Student: A phenylalanine sits among the glutamates of a helical patch on this target, a DUF302 domain-containing protein from unclassified Flavobacteriales. What does a nanobody need to fit there?

The target sequence is: MYYIEKNVNMPIEKADEKVREALKEVGFGIITEIDMQATLKKKIDKDIKPYKILGACNPNFAYQAIQEEEKIGIMLPCNVPLIDNGDGTTNVAVMNPVTALSIVGNDKIIPFAEEVKVLLEKALNSL

The starting nanobody is: QVQLVESGGGLVQAGGSLRLSCAASRRTLSIYIMAWFRQAPGKEREFVAKIHLLAGKTTYGDSVKGRFTISRDNAEYLVYLQMDSLKPEDTAVYYCAAAENVFAGDEPEEYDYWGQGTQVTVSS

Structure prediction before any mutation:
Amino acid sequence: MYYIEKNVNMPIEKADEKVREALKEVGFGIITEIDMQATLKKKIDKDIKPYKILGACNPNFAYQAIQEEEKIGIMLPCNVPLIDNGDGTTNVAVMNPVTALSIVGNDKIIPFAEEVKVLLEKALNSL
Amino acid sequence: QVQLVESGGGLVQAGGSLRLSCAASRRTLSIYIMAWFRQAPGKEREFVAKIHLLAGKTTYGDSVKGRFTISRDNAEYLVYLQMDSLKPEDTAVYYCAAAENVFAGDEPEEYDYWGQGTQVTVSS
């Protein structure tokens, strides 16, 4: 599966706060965010449930990956969707780096992806 | 600032076993790979084994594959080299090394920190 996920028993605004704290503990800062609900309403007048995408980045890993695979930026940052389930809980998902980066075709990327996955799982499990 | 200290070296008979340990300083840095290299007199440093500290993936040099096992304990500041079926050709100074670069391979130049070395002597 191209993602790993966890449902958390809290509304999306609280989940956003907790996710940022959890990612920081494993070296990932949020460098961008997209409010998809607001964007779709503004751009095409369509309604969806609250849906926010956080762009998580570990700068040292990003620097090293770019040195090994110049166009790896196509796969960066690690996107983290937060999705309101509609029942007071929130789904938190993040790219599974081993699965997603396997298409890069650079054998050195797989061990790197495995290291990143351990950190992302640790962050999700701490929620 | 990272200090690596090897221990467990010594004299052993051919066919015997030794376990080397490498202790890193308790201060956590962005170290992702630890490795063992060895150097026999008059030779260049030879890659022995490496381990990715988070995921635990291991890689071995051809000359030790199947006989040596690299591992780490849960504290992630200790790395071991279990050396079985030792041969006189394994006689060398064994060095622990660490890299901040998660892509570090089998070249000594890719490693940022080095221990002082521990002597392993395998007698016939």
């Amino acid at each position: 599966m191209y993602y790993i996920e966890k449902n958390v028993n809290m509304p999306i605004e609280k989940a956003d706060e907790k996710v940022r704290e959890a990612l920081k503990e494993v070296g990932f800062g949020i460098i961008t965010e997209i409010d998809m609900q607001a964007t779709l309403k503004k751009k095409i007048d369509k309604d969806i449930k609250p849906y926010k995408i956080l762009g998580a980045c570990n700068p040292n890993f990003a620097y090293q990956a770019i040195q090994e695979e110049e166009k790896i930026g196509i796969m960066l940052p690690c996107n983290v969707p937060l999705i309101d389930n509609g029942d007071g809980t929130t789904n938190v998902a993040v790219m599974n780096p081993v699965t997603a980066l396997s298409i890069v075709g650079n054998d050195k990327i797989i061990p790197f992806a495995e290291e990143v996955k351990v950190l992302l799982e640790k962050a999700l499990n701490s929620l | 600032q990272v200090q690596l200290v090897e221990s467990g070296g010594g004299l052993v008979q051919a066919g015997g076993s030794l376990r080397l340990s490498c202790a890193a300083s308790r201060r956590t840095l962005s170290i992702y790979i630890m490795a063992w290299f060895r150097q026999a007199p008059g030779k260049e440093r030879e890659f022995v084994a490496k381990i990715h500290l988070l995921a635990g993936k291991t890689t071995y040099g051809d000359s030790v594959k199947g006989r040596f096992t690299i591992s780490r304990d849960n504290a992630e500041y200790l790395v071991y080299l279990q050396m079985d079926s030792l041969k006189p050709e394994d006689t060398a100074v064994y060095y622990c090394a660490a890299a901040e670069n998660v892509f570090a391979g089998d070249e000594p130049e890719e490693y940022d920190y080095w221990g002082q070395g521990t002597q392993v002597t395998v007698s016939s």

Tutor: That is the target's F112, numbering each chain sequentially rather than by an antibody scheme. None of these binders has been made or assayed, so every structure and outcome is a prediction. Each candidate carries mutations in the nanobody and is compared with the incumbent, the best design so far.

Student: What does H52->Y in CDR2 do?

Tutor: It gives a better predicted binder and becomes the incumbent. Histidine rests against the target's E115, while tyrosine also reaches P111. Aromatic rings pack well against proline, which may explain the gain.

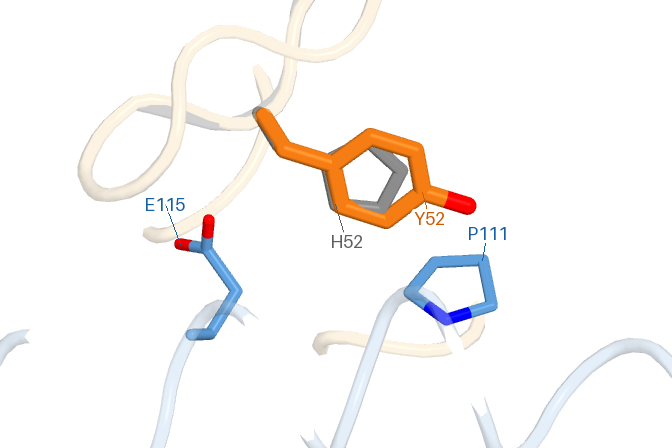
H52->Y beside target P111 and E115, with the old side chain gray, the new one orange and target residues blue. Throughout, dashed lines are the polar contacts of just the one model drawn; the text follows the consensus of the predictions, so the two can differ.

Student: And L53->F, next door?

Tutor: The prediction hardly moves, so leucine stays. Either side chain only grazes the target's E115, and the ring finds nothing more to cover.

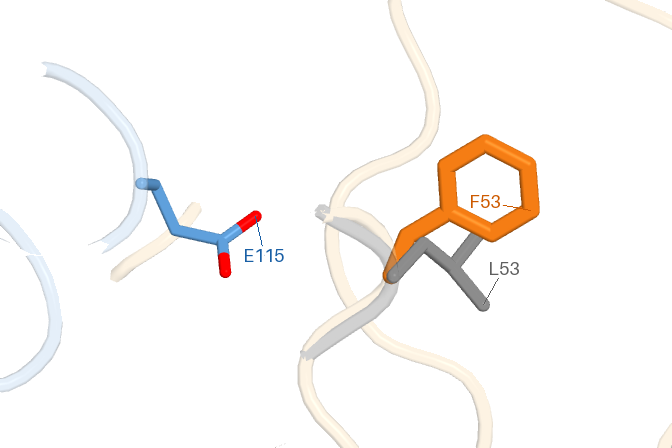
L53->F near target E115.

Student: What about L54->R?

Tutor: That candidate is far less likely to bind, by the model. Leucine lies against the target's E115, V118 and L119, with a backbone hydrogen bond to E115. With arginine, no reliable placement emerges. A charged group probably suits this greasy patch badly, despite the glutamate nearby.

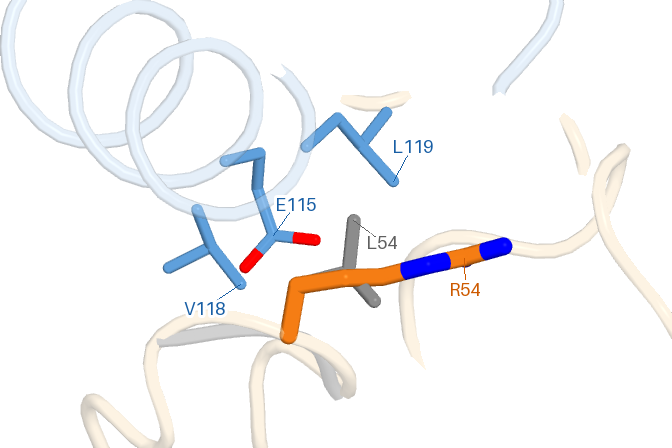
L54->R with target E115, V118 and L119.

Student: How does K57->R fare, still in CDR2?

Tutor: It is a better predicted binder and takes over as incumbent. Arginine keeps lysine's contact with the target's P111 and adds a salt bridge to E114. The charge is the same, so its longer reach and broader tip probably make the difference.

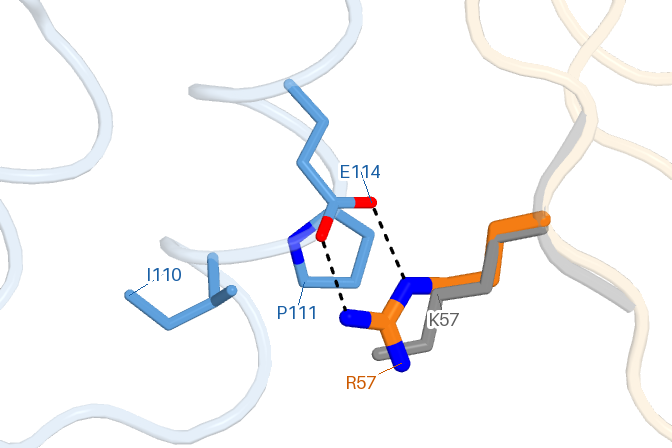
K57->R with target I110, P111 and E114.

Student: Moving to CDR3, what of D106->E?

Tutor: The model finds it about as likely to bind, and the incumbent stands. Neither acid makes lasting contact with the target.

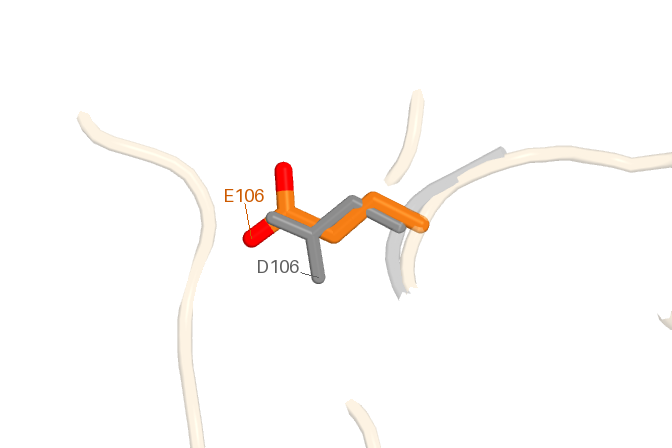
D106->E, with no target residue close enough to draw.

Student: And T28->S in CDR1?

Tutor: Predicted binding is essentially unchanged, so threonine remains. Neither residue engages the target steadily, leaving the lost methyl group little to affect.

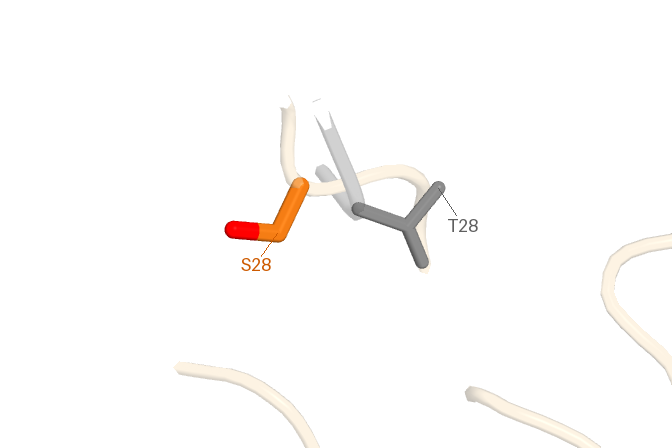
T28->S, with no target residue within drawing range.

Student: Suppose S30->D and Y32->L in CDR1 come together with D106->E.

Tutor: The result is level with the incumbent in the prediction, and none is kept. Aspartate 30 brushes the target's N60, where serine has no stable contact, and E106 stays off the interface. Leucine replaces tyrosine against the target's F61, suggesting that this contact can do without an aromatic partner.

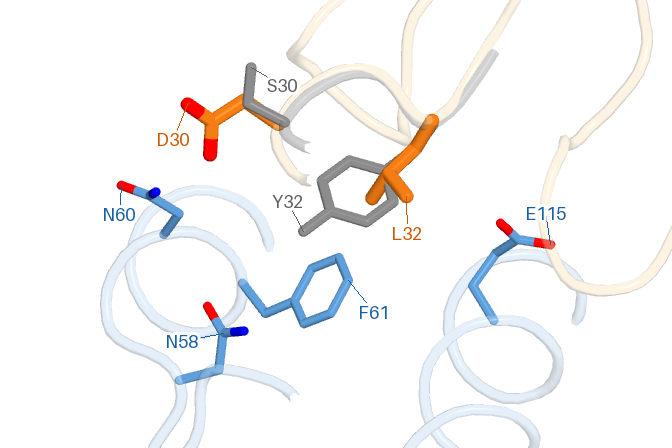
Y32->L and S30->D with target N58, N60 and F61.

Student: What if S30->D and Y32->L are joined by T28->S instead?

Tutor: It is neither a better nor a poorer predicted binder, so the incumbent holds. L32 again meets the target's F61, D30 skims N60, and S28 finds no steady partner.

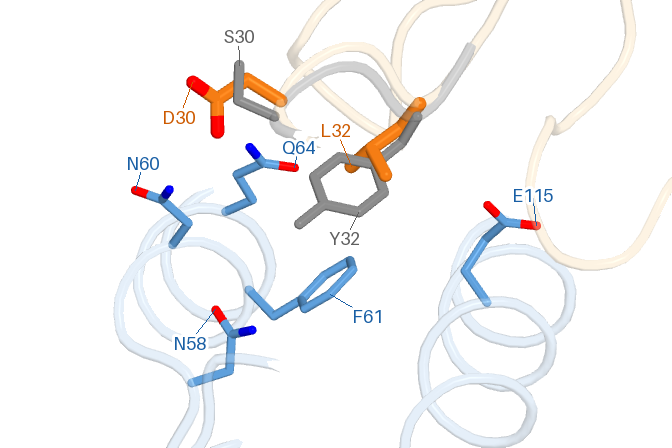
Y32->L and S30->D with target N60, F61 and Q64.

Student: How about Y52->R, L53->R and F103->V together?

Tutor: By the model, binding becomes far less likely, and the nanobody has no dependable pose. In the incumbent, F103 of CDR3 nestles among the target's Q64, A65, E68, K108, I109 and F112. Valine is much smaller, and Y52's ring is gone too, but this candidate cannot tell us which mutation is responsible.

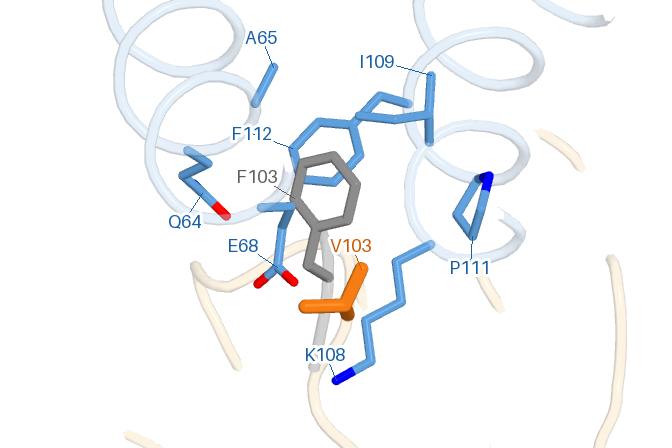
F103->V with target Q64, A65, E68, K108, I109 and F112.

Student: What happens with A55->F in CDR2?

Tutor: It makes a much poorer predicted binder. Alanine sits against the target's E114 and forms a backbone hydrogen bond to E115, whereas the variant cannot be placed with confidence. A loop lying that close to the helix probably leaves no room for a ring.

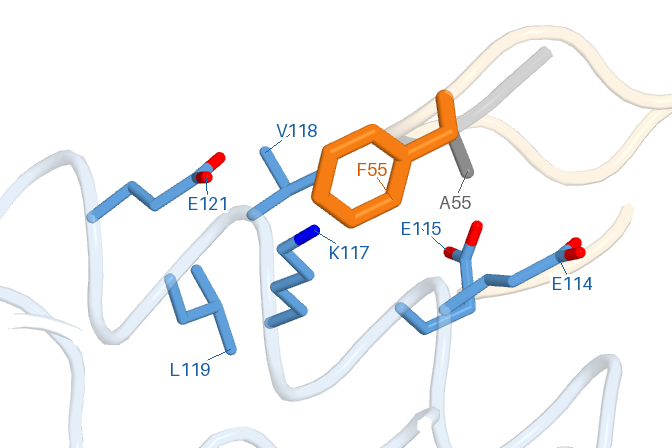
A55->F laid onto the earlier design's pose, with target E114, E115, K117 and V118.

Student: And F103->I by itself?

Tutor: The model makes it far less likely to bind. Isoleucine keeps the target's E68, K108 and F112 but loses Q64, A65 and I109. Neighbors suffer too: the nanobody's E100 loses its backbone hydrogen bond to Q64, N101 leaves Q64, and V102 leaves F61. The shorter, branched side chain seems to underfill the pocket and unsettle the loop.

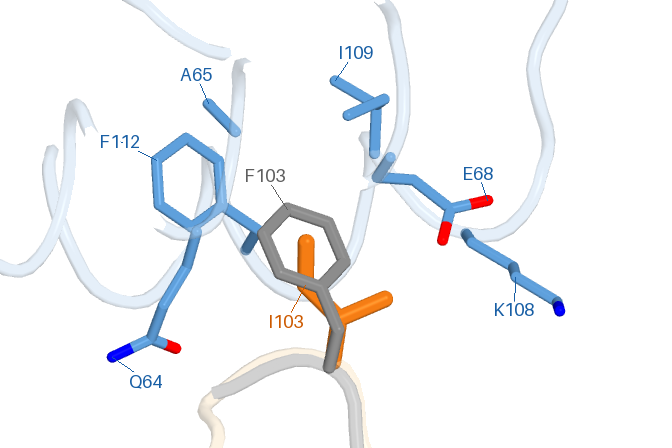
F103->I with target Q64, A65, E68, K108, I109 and F112.

Student: What about F103->W?

Tutor: Tryptophan gives a poorer predicted binder, though the drop is less severe. It touches the same target residues as phenylalanine, so the contacts don't explain the loss. Its larger ring system may fit less comfortably.

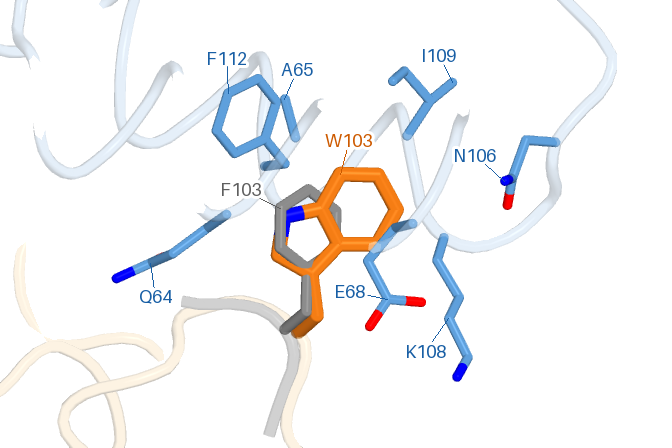
F103->W with target A65, E68, N106, K108, I109 and F112.

Student: And F103->Y?

Tutor: That is a far poorer predicted binder, so phenylalanine stays. Tyrosine loses the target's A65, while the nanobody's N101 parts from Q64 and V102 from F61 and E115. Burying a hydroxyl is costly without a hydrogen-bond partner, and accommodating it may shift the loop.

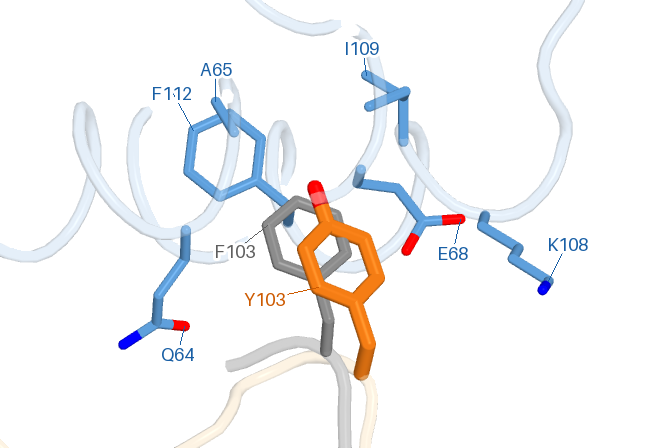
F103->Y with target Q64, A65, E68, K108, I109 and F112.

Student: What does Y52->R do alone?

Tutor: It leaves the nanobody much less likely to bind, by the model. Arginine still touches the target's P111 but gives up E115, and the nanobody's N101 loses Q64. Opposite charges do not guarantee a salt bridge. This position appears to favor a ring lying against the helix.

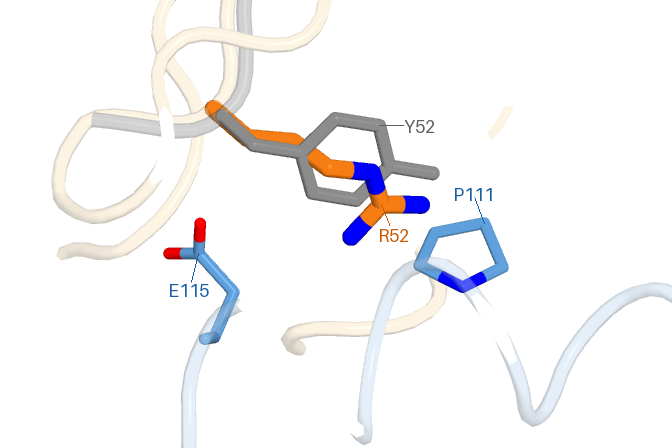
Y52->R with target P111 and E115.

Student: How do L29->D, Y32->L and L53->R fare together?

Tutor: They make a better predicted binder, and all three enter the incumbent. The contacts offer no clear reason. Position 29 still lacks a steady partner, L32 takes tyrosine's place on the target's F61, and R53 only brushes E115, as leucine does. The nanobody's V102 even loses its contact with E115. A positive charge near that glutamate might help, but no single mutation can be credited.

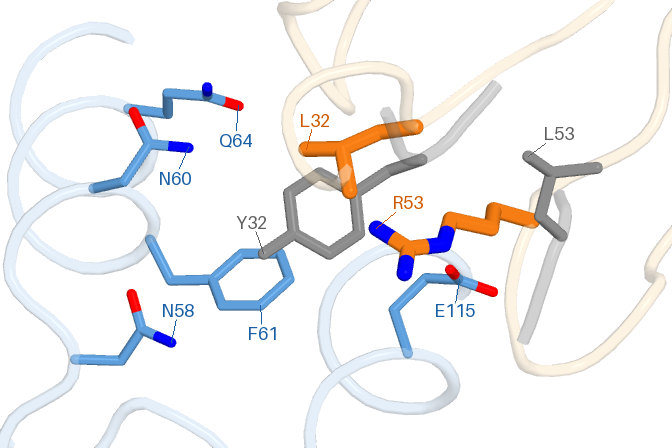
Y32->L and L53->R with target N60, F61, Q64 and E115.

Student: What about Y52->F and L54->V, with N101->F in CDR3?

Tutor: That candidate is less likely to bind, by the model, and is set aside. F52 keeps the target's P111 and E115, and V54 keeps leucine's partners and backbone hydrogen bond. F101 only skims Q64 and E68, where asparagine lies snugly against Q64. The nanobody's A55 gains packing against E115 and V102 against Q64, evidently without compensating. The looser fit at 101 may matter, but the three effects cannot be separated.

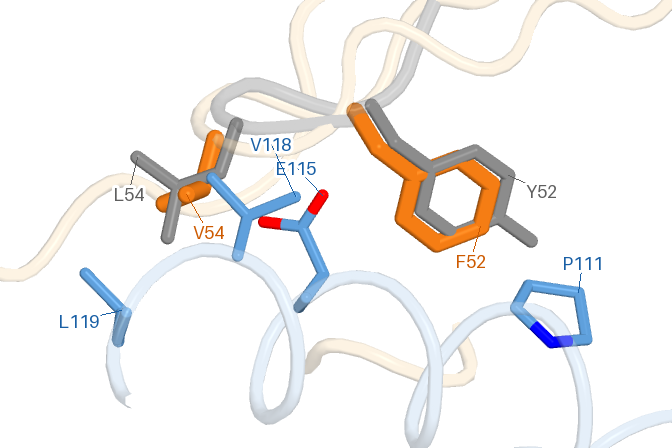
L54->V and Y52->F with target P111, E115, V118 and L119.

Student: Which design comes out best?

Tutor: The one carrying L29->D, Y32->L, H52->Y, L53->R and K57->R. It is a far better predicted binder than the start, with a confidently modelled interface.

Its sequence is: QVQLVESGGGLVQAGGSLRLSCAASRRTDSILIMAWFRQAPGKEREFVAKIYRLAGRTTYGDSVKGRFTISRDNAEYLVYLQMDSLKPEDTAVYYCAAAENVFAGDEPEEYDYWGQGTQVTVSS

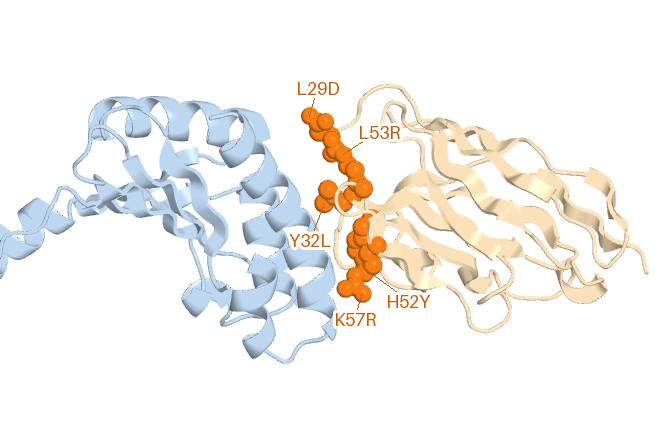
The final complex, with the target pale blue, the binder pale orange and side chains that differ from the start as orange spheres.

Student: So what does this target want from a binder?

Tutor: In CDR3, the predictions favor phenylalanine at 103, in the pocket lined by the target's A65, I109 and F112, with the nanobody's E100, N101 and V102 holding Q64. In CDR2, they favor tyrosine at 52 over the target's P111 and E115, leucine at 54 against V118 and L119, a small residue at 55, and arginine at 57 to pair with E114. In CDR1, either leucine or tyrosine at 32 can cover the target's F61. They disfavor arginine at 52 or 54, bulk at 55, and smaller, larger or more polar replacements for F103.